# A nanobody against pdtaR, residue by residue

Our target is the transcriptional regulatory protein pdtaR from Candidatus Aminicenantes bacterium ADurb.Bin147, or possibly one domain of it: MTEAAGRPLILIVEDEIIIAMEIQVRLESAGFAVCGLASSGEKAITLAREKNPDLVLMDITLKGPLDGLETAGRIQAEKSIPVIFLSATDDEAVLRRIREARLGLSLAKPFKEADLIAAVRVSLGL

Our starting binder is a nanobody of 113 residues: DVQLVESGGGLVQPGGSLRLSCAASESIAHVDLLAWYRQGPGEQRELVAVIDFLRRTFYADSVKGRFTISRDNAKNMVYLLMSNLRPEDTAVYYCNRLGGDPWGQGTQVTVSS

The site has a strand, target Leu105 to Ala108, then a loop carrying Pro110, Phe111 and Lys112, then a helix presenting Asp115, Ala118, Ala119, Arg121, Val122 and Ser123. Target Arg99 lies on another helix. At the outset, the nanobody's CDR1 loop meets that arginine and the strand, CDR2 reaches target Leu105 and the helix around Val122, and CDR3 lies against target Leu107 and Asp115. Numbers run sequentially along each chain and follow no antibody scheme.

Every structure and every effect on binding here is a computed prediction, with nothing measured. We make each mutant from the best design so far, the working design, and compare the two.

## The strand and the helix beside it

We begin with Leu33 to Lys in CDR1 and Arg97 to Pro in CDR3. This mutant is predicted to bind far more weakly, so we keep the starting design. Leu33 rests against target Leu105, and Arg97 forms a salt bridge with target Asp90. In the mutant, the nanobody sits differently, with the lysine against target Met21 and the proline lacking a lasting partner. A charge on a hydrophobic patch could be to blame, as could the lost salt bridge or a stiffer loop.

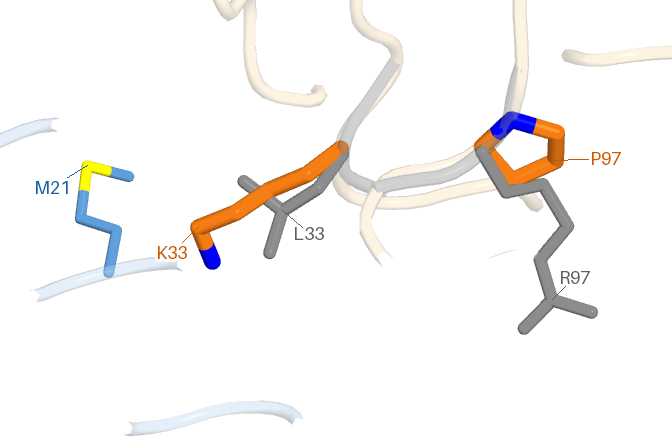
Leu33 to Lys and Arg97 to Pro with target Met21, the earlier binder laid onto the mutant's pose; old side chains are gray, new ones orange and target residues blue. Dashes in these pictures mark polar contacts in a single prediction; only those that persist from model to model count as bonds in the text.

Now take Arg56 to Pro in CDR2 with Leu98 to Phe in CDR3. Predicted binding is much weaker, and we drop both. Arg56 donates a hydrogen bond to the backbone of target Ser123, while Leu98 nestles among target Leu107, Asp115 and Ala119. Proline cannot donate that bond, and phenylalanine may crowd the space between strand and helix. The mutant cannot be placed reliably on the target, so these remain guesses.

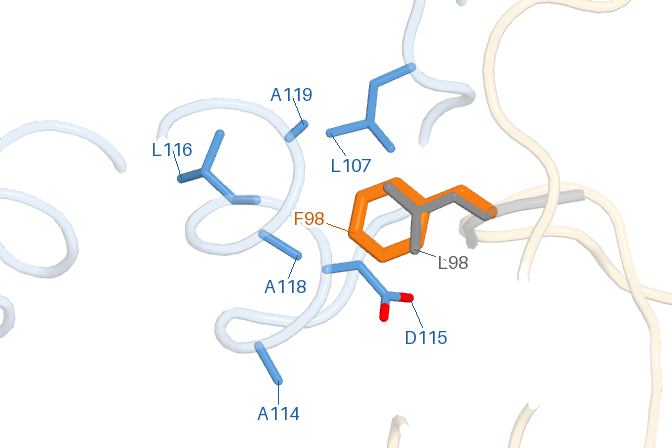
Leu98 to Phe, laid onto the earlier design's pose, with target Leu107, Asp115 and Ala119.

What about Val31 to His in CDR1 with Val50 to Tyr in CDR2? This pair is also predicted to bind far more weakly. Val31 only grazes target Arg99, whereas Val50 lies against target Val122. A tyrosine ring may be too large for that meeting of two valines, but with no trustworthy model of the new complex we cannot rule out the histidine.

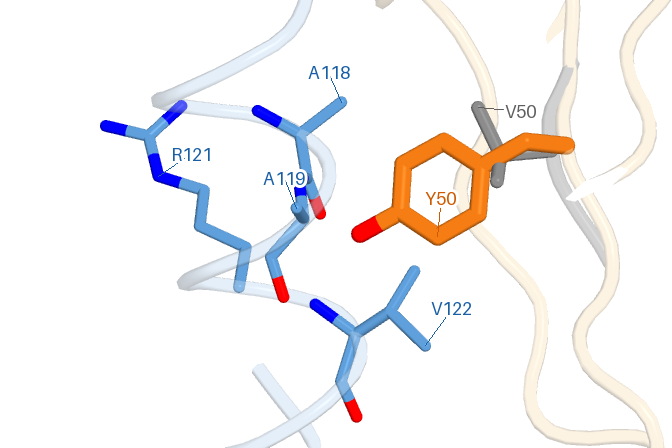
Val50 to Tyr, laid onto the earlier design's pose, with target Ala118, Ala119, Arg121 and Val122.

Next is a single substitution in CDR3, Gly99 to Ser. The mutant is predicted to bind more tightly and becomes the working design. Glycine uses its backbone to hydrogen-bond with target Asp115. Serine bonds to the same aspartate and also leans against target Phe111, while binder Arg56 gains contact with target Val122. A hydroxyl is a good partner for a carboxylate, and serine probably supplies one without demanding much room.

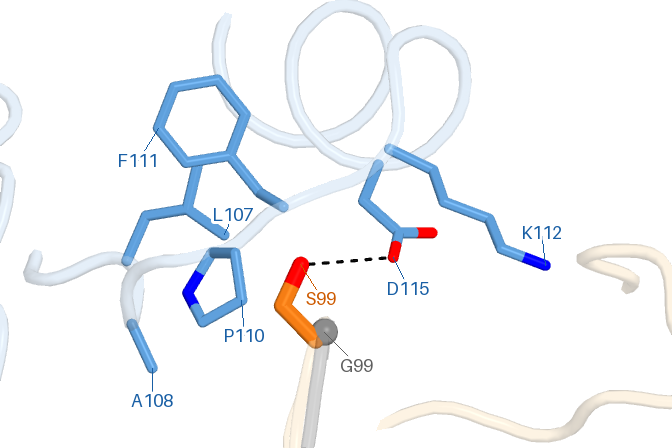
Gly99 to Ser, with target Leu107, Phe111 and Asp115.

## Around target Leu105 and Val122

With Ser99 in place, we try Ala29 to Gln in CDR1 and Asp52 to Phe in CDR2. The result is predicted to bind much more weakly, and we discard it. Ala29 has only a glancing contact with target Arg99, and Asp52 sits against target Val122. You might expect a hydrophobic ring to suit a valine, yet no dependable binding arrangement emerges. Perhaps the ring is too bulky, though the glutamine may contribute.

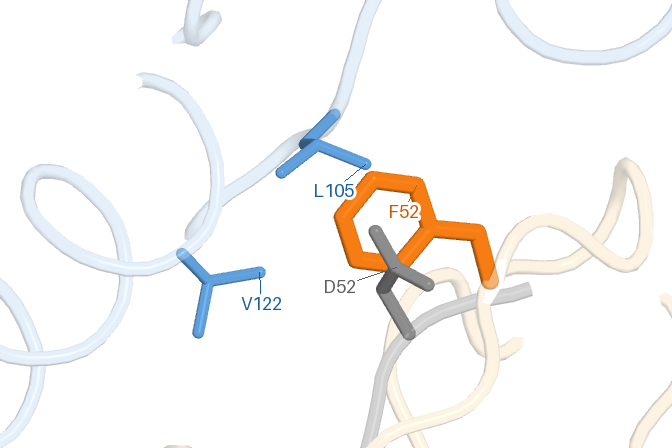
Asp52 to Phe, with target Leu105 and Val122.

Consider Leu33 to Phe in CDR1 together with Phe58 to Val in CDR2. This mutant is predicted to bind more tightly, and we carry both substitutions forward. Where Leu33 meets just target Leu105, Phe33 spans target Leu105, Ser106, Ala119 and Val122. Val58 keeps the old ring's contacts with target Ala118 and Arg121 and adds Val122, which binder Val50 lets go. A ring bridging strand and helix plausibly covers this hydrophobic surface better, but the credit belongs to the pair.

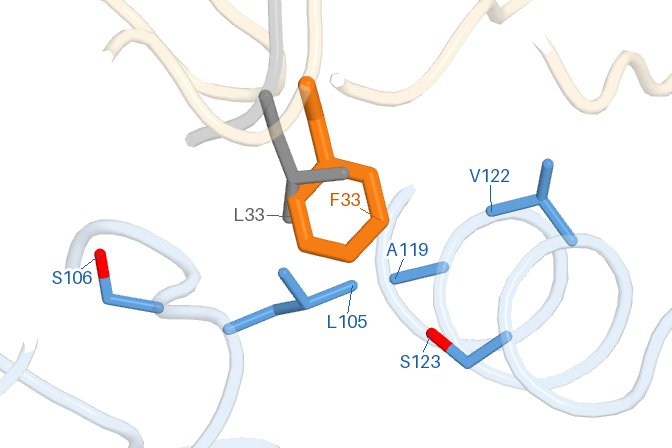
Leu33 to Phe, with target Leu105, Ser106, Ala119 and Val122.

## The pocket at target Leu107

Back in CDR3, we change Leu98 to Trp alone. The mutant is predicted to bind far more weakly, so leucine stays. Leucine fits among target Leu107, Asp115 and Ala119, whereas tryptophan leaves the nanobody without a convincing position on the target. Here we can assign the loss to one residue, and the likely reason is that the pocket cannot hold an indole ring.

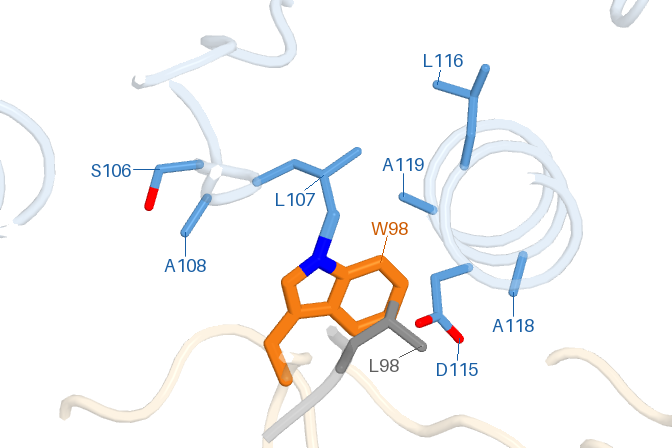
Leu98 to Trp, with target Leu107, Asp115, Ala118 and Ala119.

Then come Arg56 to Phe and Leu98 to Asp, which together are predicted to bind much more weakly. The nanobody shifts on the target. Its residue 56 gives up hydrogen bonds to the backbone of target Val122 and Ser123 and lies instead along target Arg102 to Leu105. Asp98 loses the leucine's pocket contacts and merely brushes target Ala118. A carboxylate is probably unwelcome between target Leu107 and the negatively charged Asp115, although the lost hydrogen bonds could matter too.

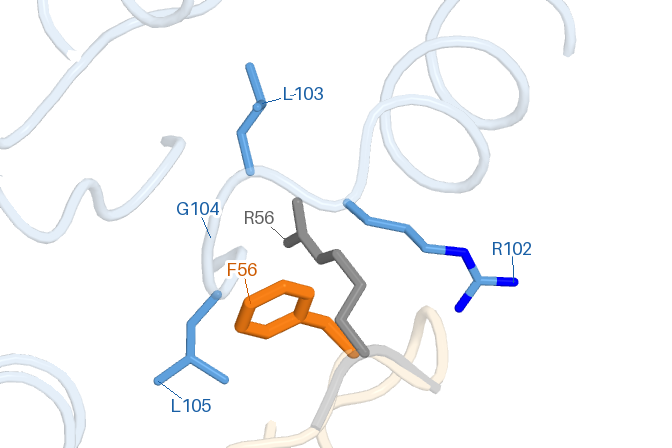
Arg56 to Phe with target Arg102, Leu103, Gly104 and Leu105, the earlier binder laid onto the mutant's pose.

Suppose we change Arg97 to Lys and Leu98 to Ile. Again the mutant is predicted to bind far more weakly, and we keep neither. By now Arg97 only skims target Thr89, and lysine finds no regular partner. Ile98 still touches target Leu107 and Asp115 but misses Ala119. Isoleucine has the same size as leucine and branches closer to the backbone, so shape may matter here, though we cannot separate its effect from the lysine's.

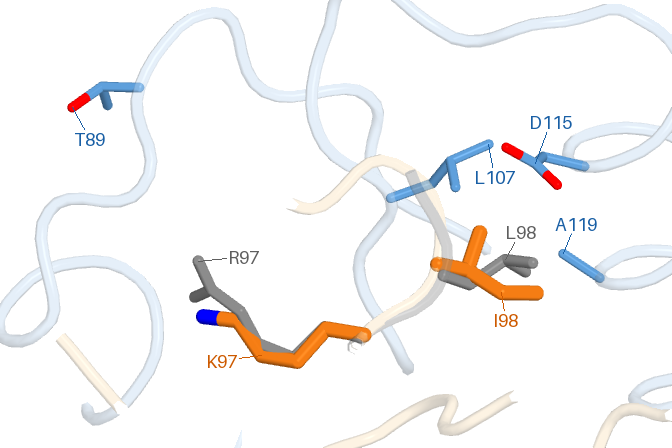
Leu98 to Ile and Arg97 to Lys, with target Thr89, Leu107, Asp115 and Ala119.

## The Leu105 patch and the Phe111 loop of the target

Our next mutant combines Phe33 to Leu in CDR1 with Thr57 to Ile in CDR2. It is predicted to bind more weakly, and the working design stands. Leu33 retains target Val122 but loses the ring's contacts with Leu105, Ser106 and Ala119, while binder Val50 returns to that valine. Binder residue 57 hardly reaches target Val122 in either form. This supports a bridging role for Phe33 without quite isolating it.

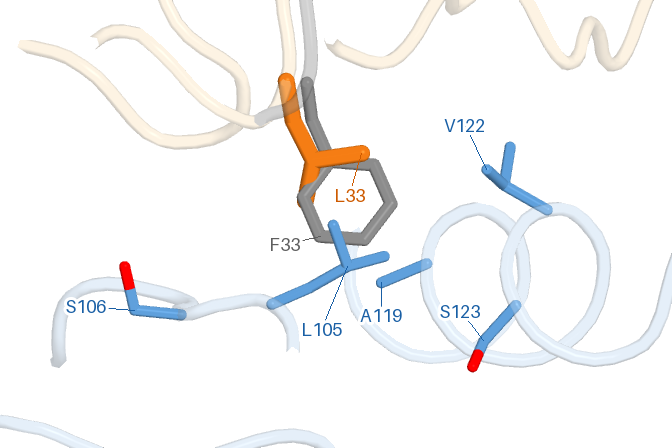
Phe33 to Leu, with target Leu105, Ser106, Ala119 and Val122.

In CDR3, Ser99 to Arg gives a mutant predicted to bind much more weakly. Serine's hydrogen bond to target Asp115 and its contact with target Phe111 both disappear, and arginine settles against target Ala108. Notice that no salt bridge forms, despite the aspartate nearby. The side chain is presumably too long to bring its charge to where the hydroxyl sits.

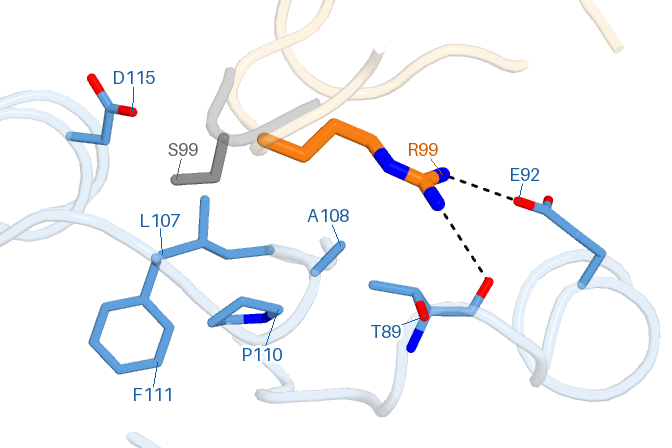
Ser99 to Arg, with target Ala108, Phe111 and Asp115.

Over in CDR2, we change Phe53 to Ile and Leu54 to Tyr. The mutant is predicted to bind more tightly, so both join the working design. Phe53 presses on target Leu105, which Ile53 only grazes. Leu54 has no consistent contact, and Tyr54 just reaches that same target leucine. These contacts do not explain the gain, and we cannot say which substitution provides it.

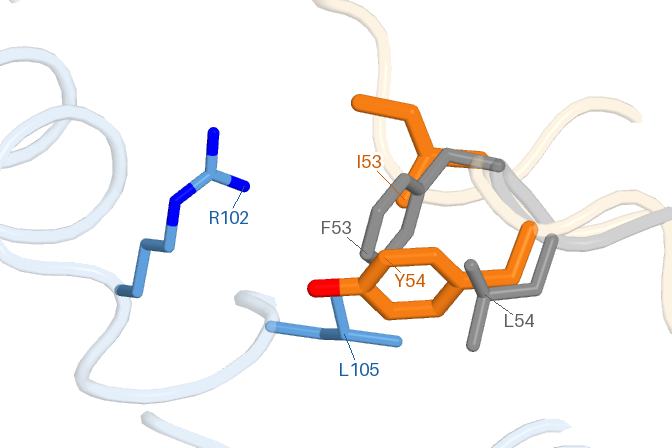
Phe53 to Ile and Leu54 to Tyr, with target Arg102 and Leu105.

How does Ser99 to Leu fare? It is predicted to bind far more weakly, and serine stays. Leucine touches more of the target, reaching Leu107, Phe111, Lys112 and Asp115, but the hydrogen bond to that aspartate is gone, and binder Val58 loses target Ala118. Covering a carboxylate with a nonpolar group is probably costly, and the added bulk may nudge the rest of the interface.

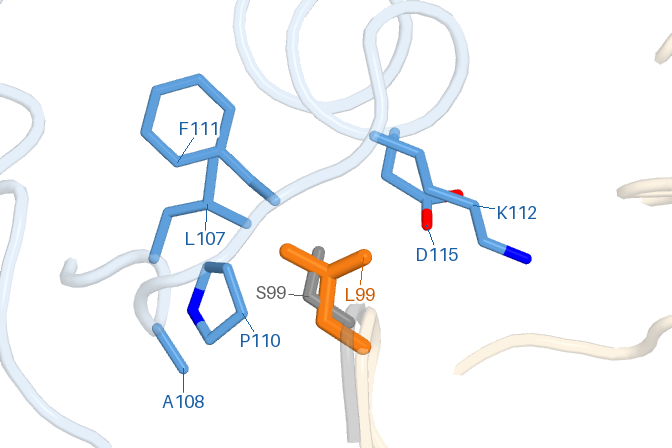
Ser99 to Leu, with target Leu107, Phe111, Lys112 and Asp115.

## The edge at target Arg99

In CDR1, we change His30 to Asp. The mutant is predicted to bind about as tightly as the working design, which keeps its histidine. Both side chains lie against target Arg99, and aspartate adds a salt bridge. At an edge that is likely exposed to water, pairing two charges may only repay the cost of partly desolvating them.

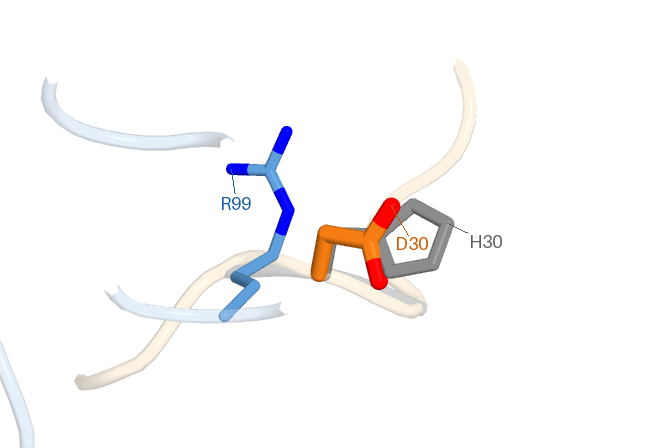
His30 to Asp, with target Arg99.

## The helix face around target Ala119

Now we pair Val58 to Ile in CDR2 with Leu98 to Gly in CDR3. This mutant is predicted to bind much more weakly and is set aside. Val58 covers target Ala118, Arg121 and Val122, and Leu98 fills the space beside target Leu107 and Ala119. The mutant's placement is too uncertain to read contacts from. Glycine would plausibly empty the pocket and loosen the loop, while the isoleucine's share is unknown.

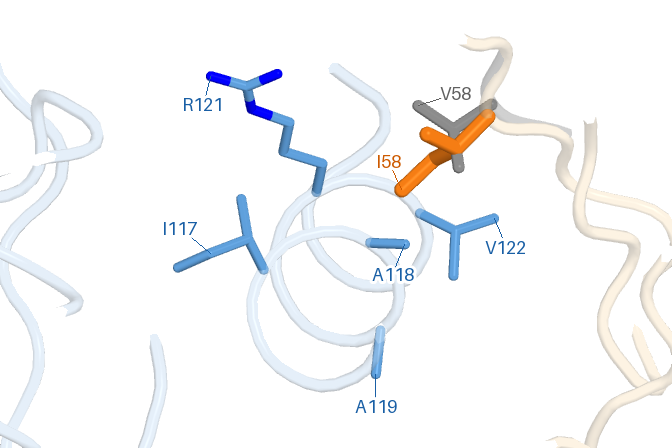
Val58 to Ile, laid onto the earlier design's pose, with target Ala118, Arg121 and Val122.

With Leu98 to Phe and Ser99 to Pro, the nanobody is predicted to bind far more weakly. Phe98 keeps the leucine's partners and adds target Ala118. Pro99 touches target Leu107, Ala108, Phe111 and Asp115 but cannot donate serine's hydrogen bond. Meanwhile, Tyr37 in the binder's framework loses its packing against target Asp115, and binder Val58 loses target Ala118. The extra local contact seems to come at the expense of the wider fit.

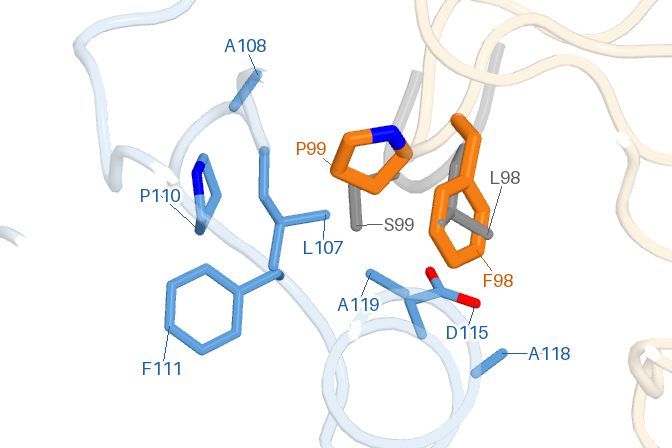
Ser99 to Pro and Leu98 to Phe, with target Leu107, Phe111, Asp115 and Ala118.

We turn to Phe33 to Trp with Leu98 to Ile. The pair is predicted to bind much more weakly, and neither is kept. Trp33 still meets target Leu105, Ala119 and Val122, and it hydrogen-bonds to the backbone of target Ser106. Ile98 again misses target Ala119. Binder Ser99 leaves target Phe111 and Asp115 to bond with the backbone of Ala108 and Pro110, and binder Tyr37 no longer rests against the aspartate. The new hydrogen bonds apparently fail to make up for these losses.

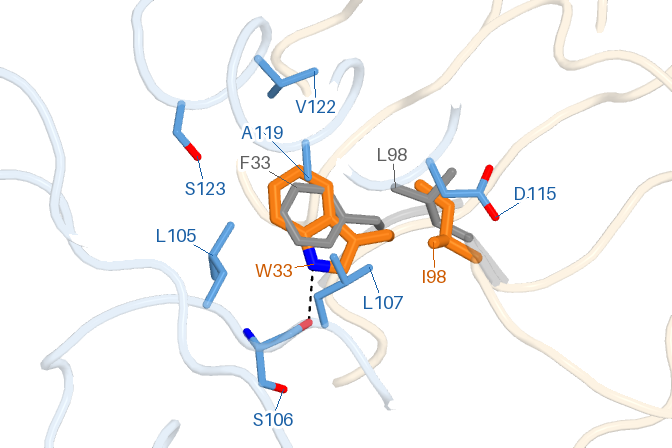
Phe33 to Trp and Leu98 to Ile, with target Leu105, Ser106, Leu107, Asp115 and Ala119.

## The whole interface

The best design overall carries Leu33 to Phe, Phe53 to Ile, Leu54 to Tyr, Phe58 to Val and Gly99 to Ser. It is predicted to bind far more tightly than the starting nanobody, and its interface is modelled with confidence.

Here is its sequence: DVQLVESGGGLVQPGGSLRLSCAASESIAHVDFLAWYRQGPGEQRELVAVIDIYRRTVYADSVKGRFTISRDNAKNMVYLLMSNLRPEDTAVYYCNRLSGDPWGQGTQVTVSS

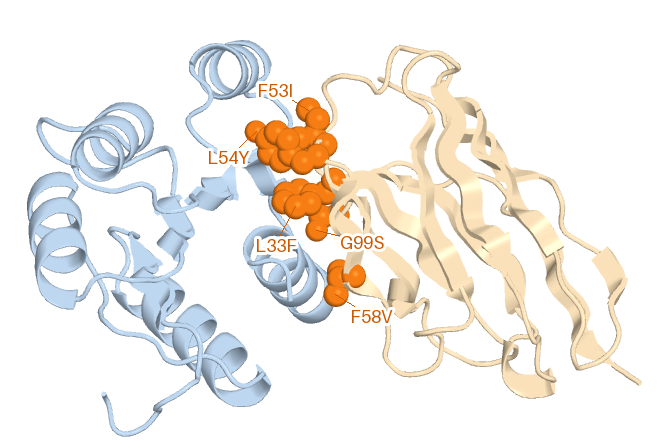
The final complex, with the target pale blue, the binder pale orange and the side chains that differ from the start as orange spheres.

So what does this target want? The predictions favor hydrophobic side chains of well-matched size across its strand and helix: phenylalanine at binder position 33 to bridge target Leu105 and Val122, accompanied by a compact valine at 58, and leucine at 98 between target Leu107 and Ala119. Every mutant that replaces this leucine is predicted to bind far more weakly, although only tryptophan is tested alone. At binder position 99 they favor a small hydrogen-bond donor, serine, which joins binder Tyr37 in engaging target Asp115.

Around this core, the favored design keeps binder Asp32 bonded to target Ser106, binder Asp52 against target Val122 and binder Arg56 bonded to the backbone of target Ser123. Its Ile53 and Tyr54 help as a pair, for reasons that remain unclear.

The predictions argue against long or bulky replacements at binder positions 98 and 99. Less directly, since the evidence comes from paired substitutions, they argue against charges at 33 or 98, aromatic rings at 50 or 52, and proline at the loop positions tried. An added salt bridge to target Arg99 brings no predicted gain, and neither does extra packing that costs the serine's hydrogen bond to target Asp115.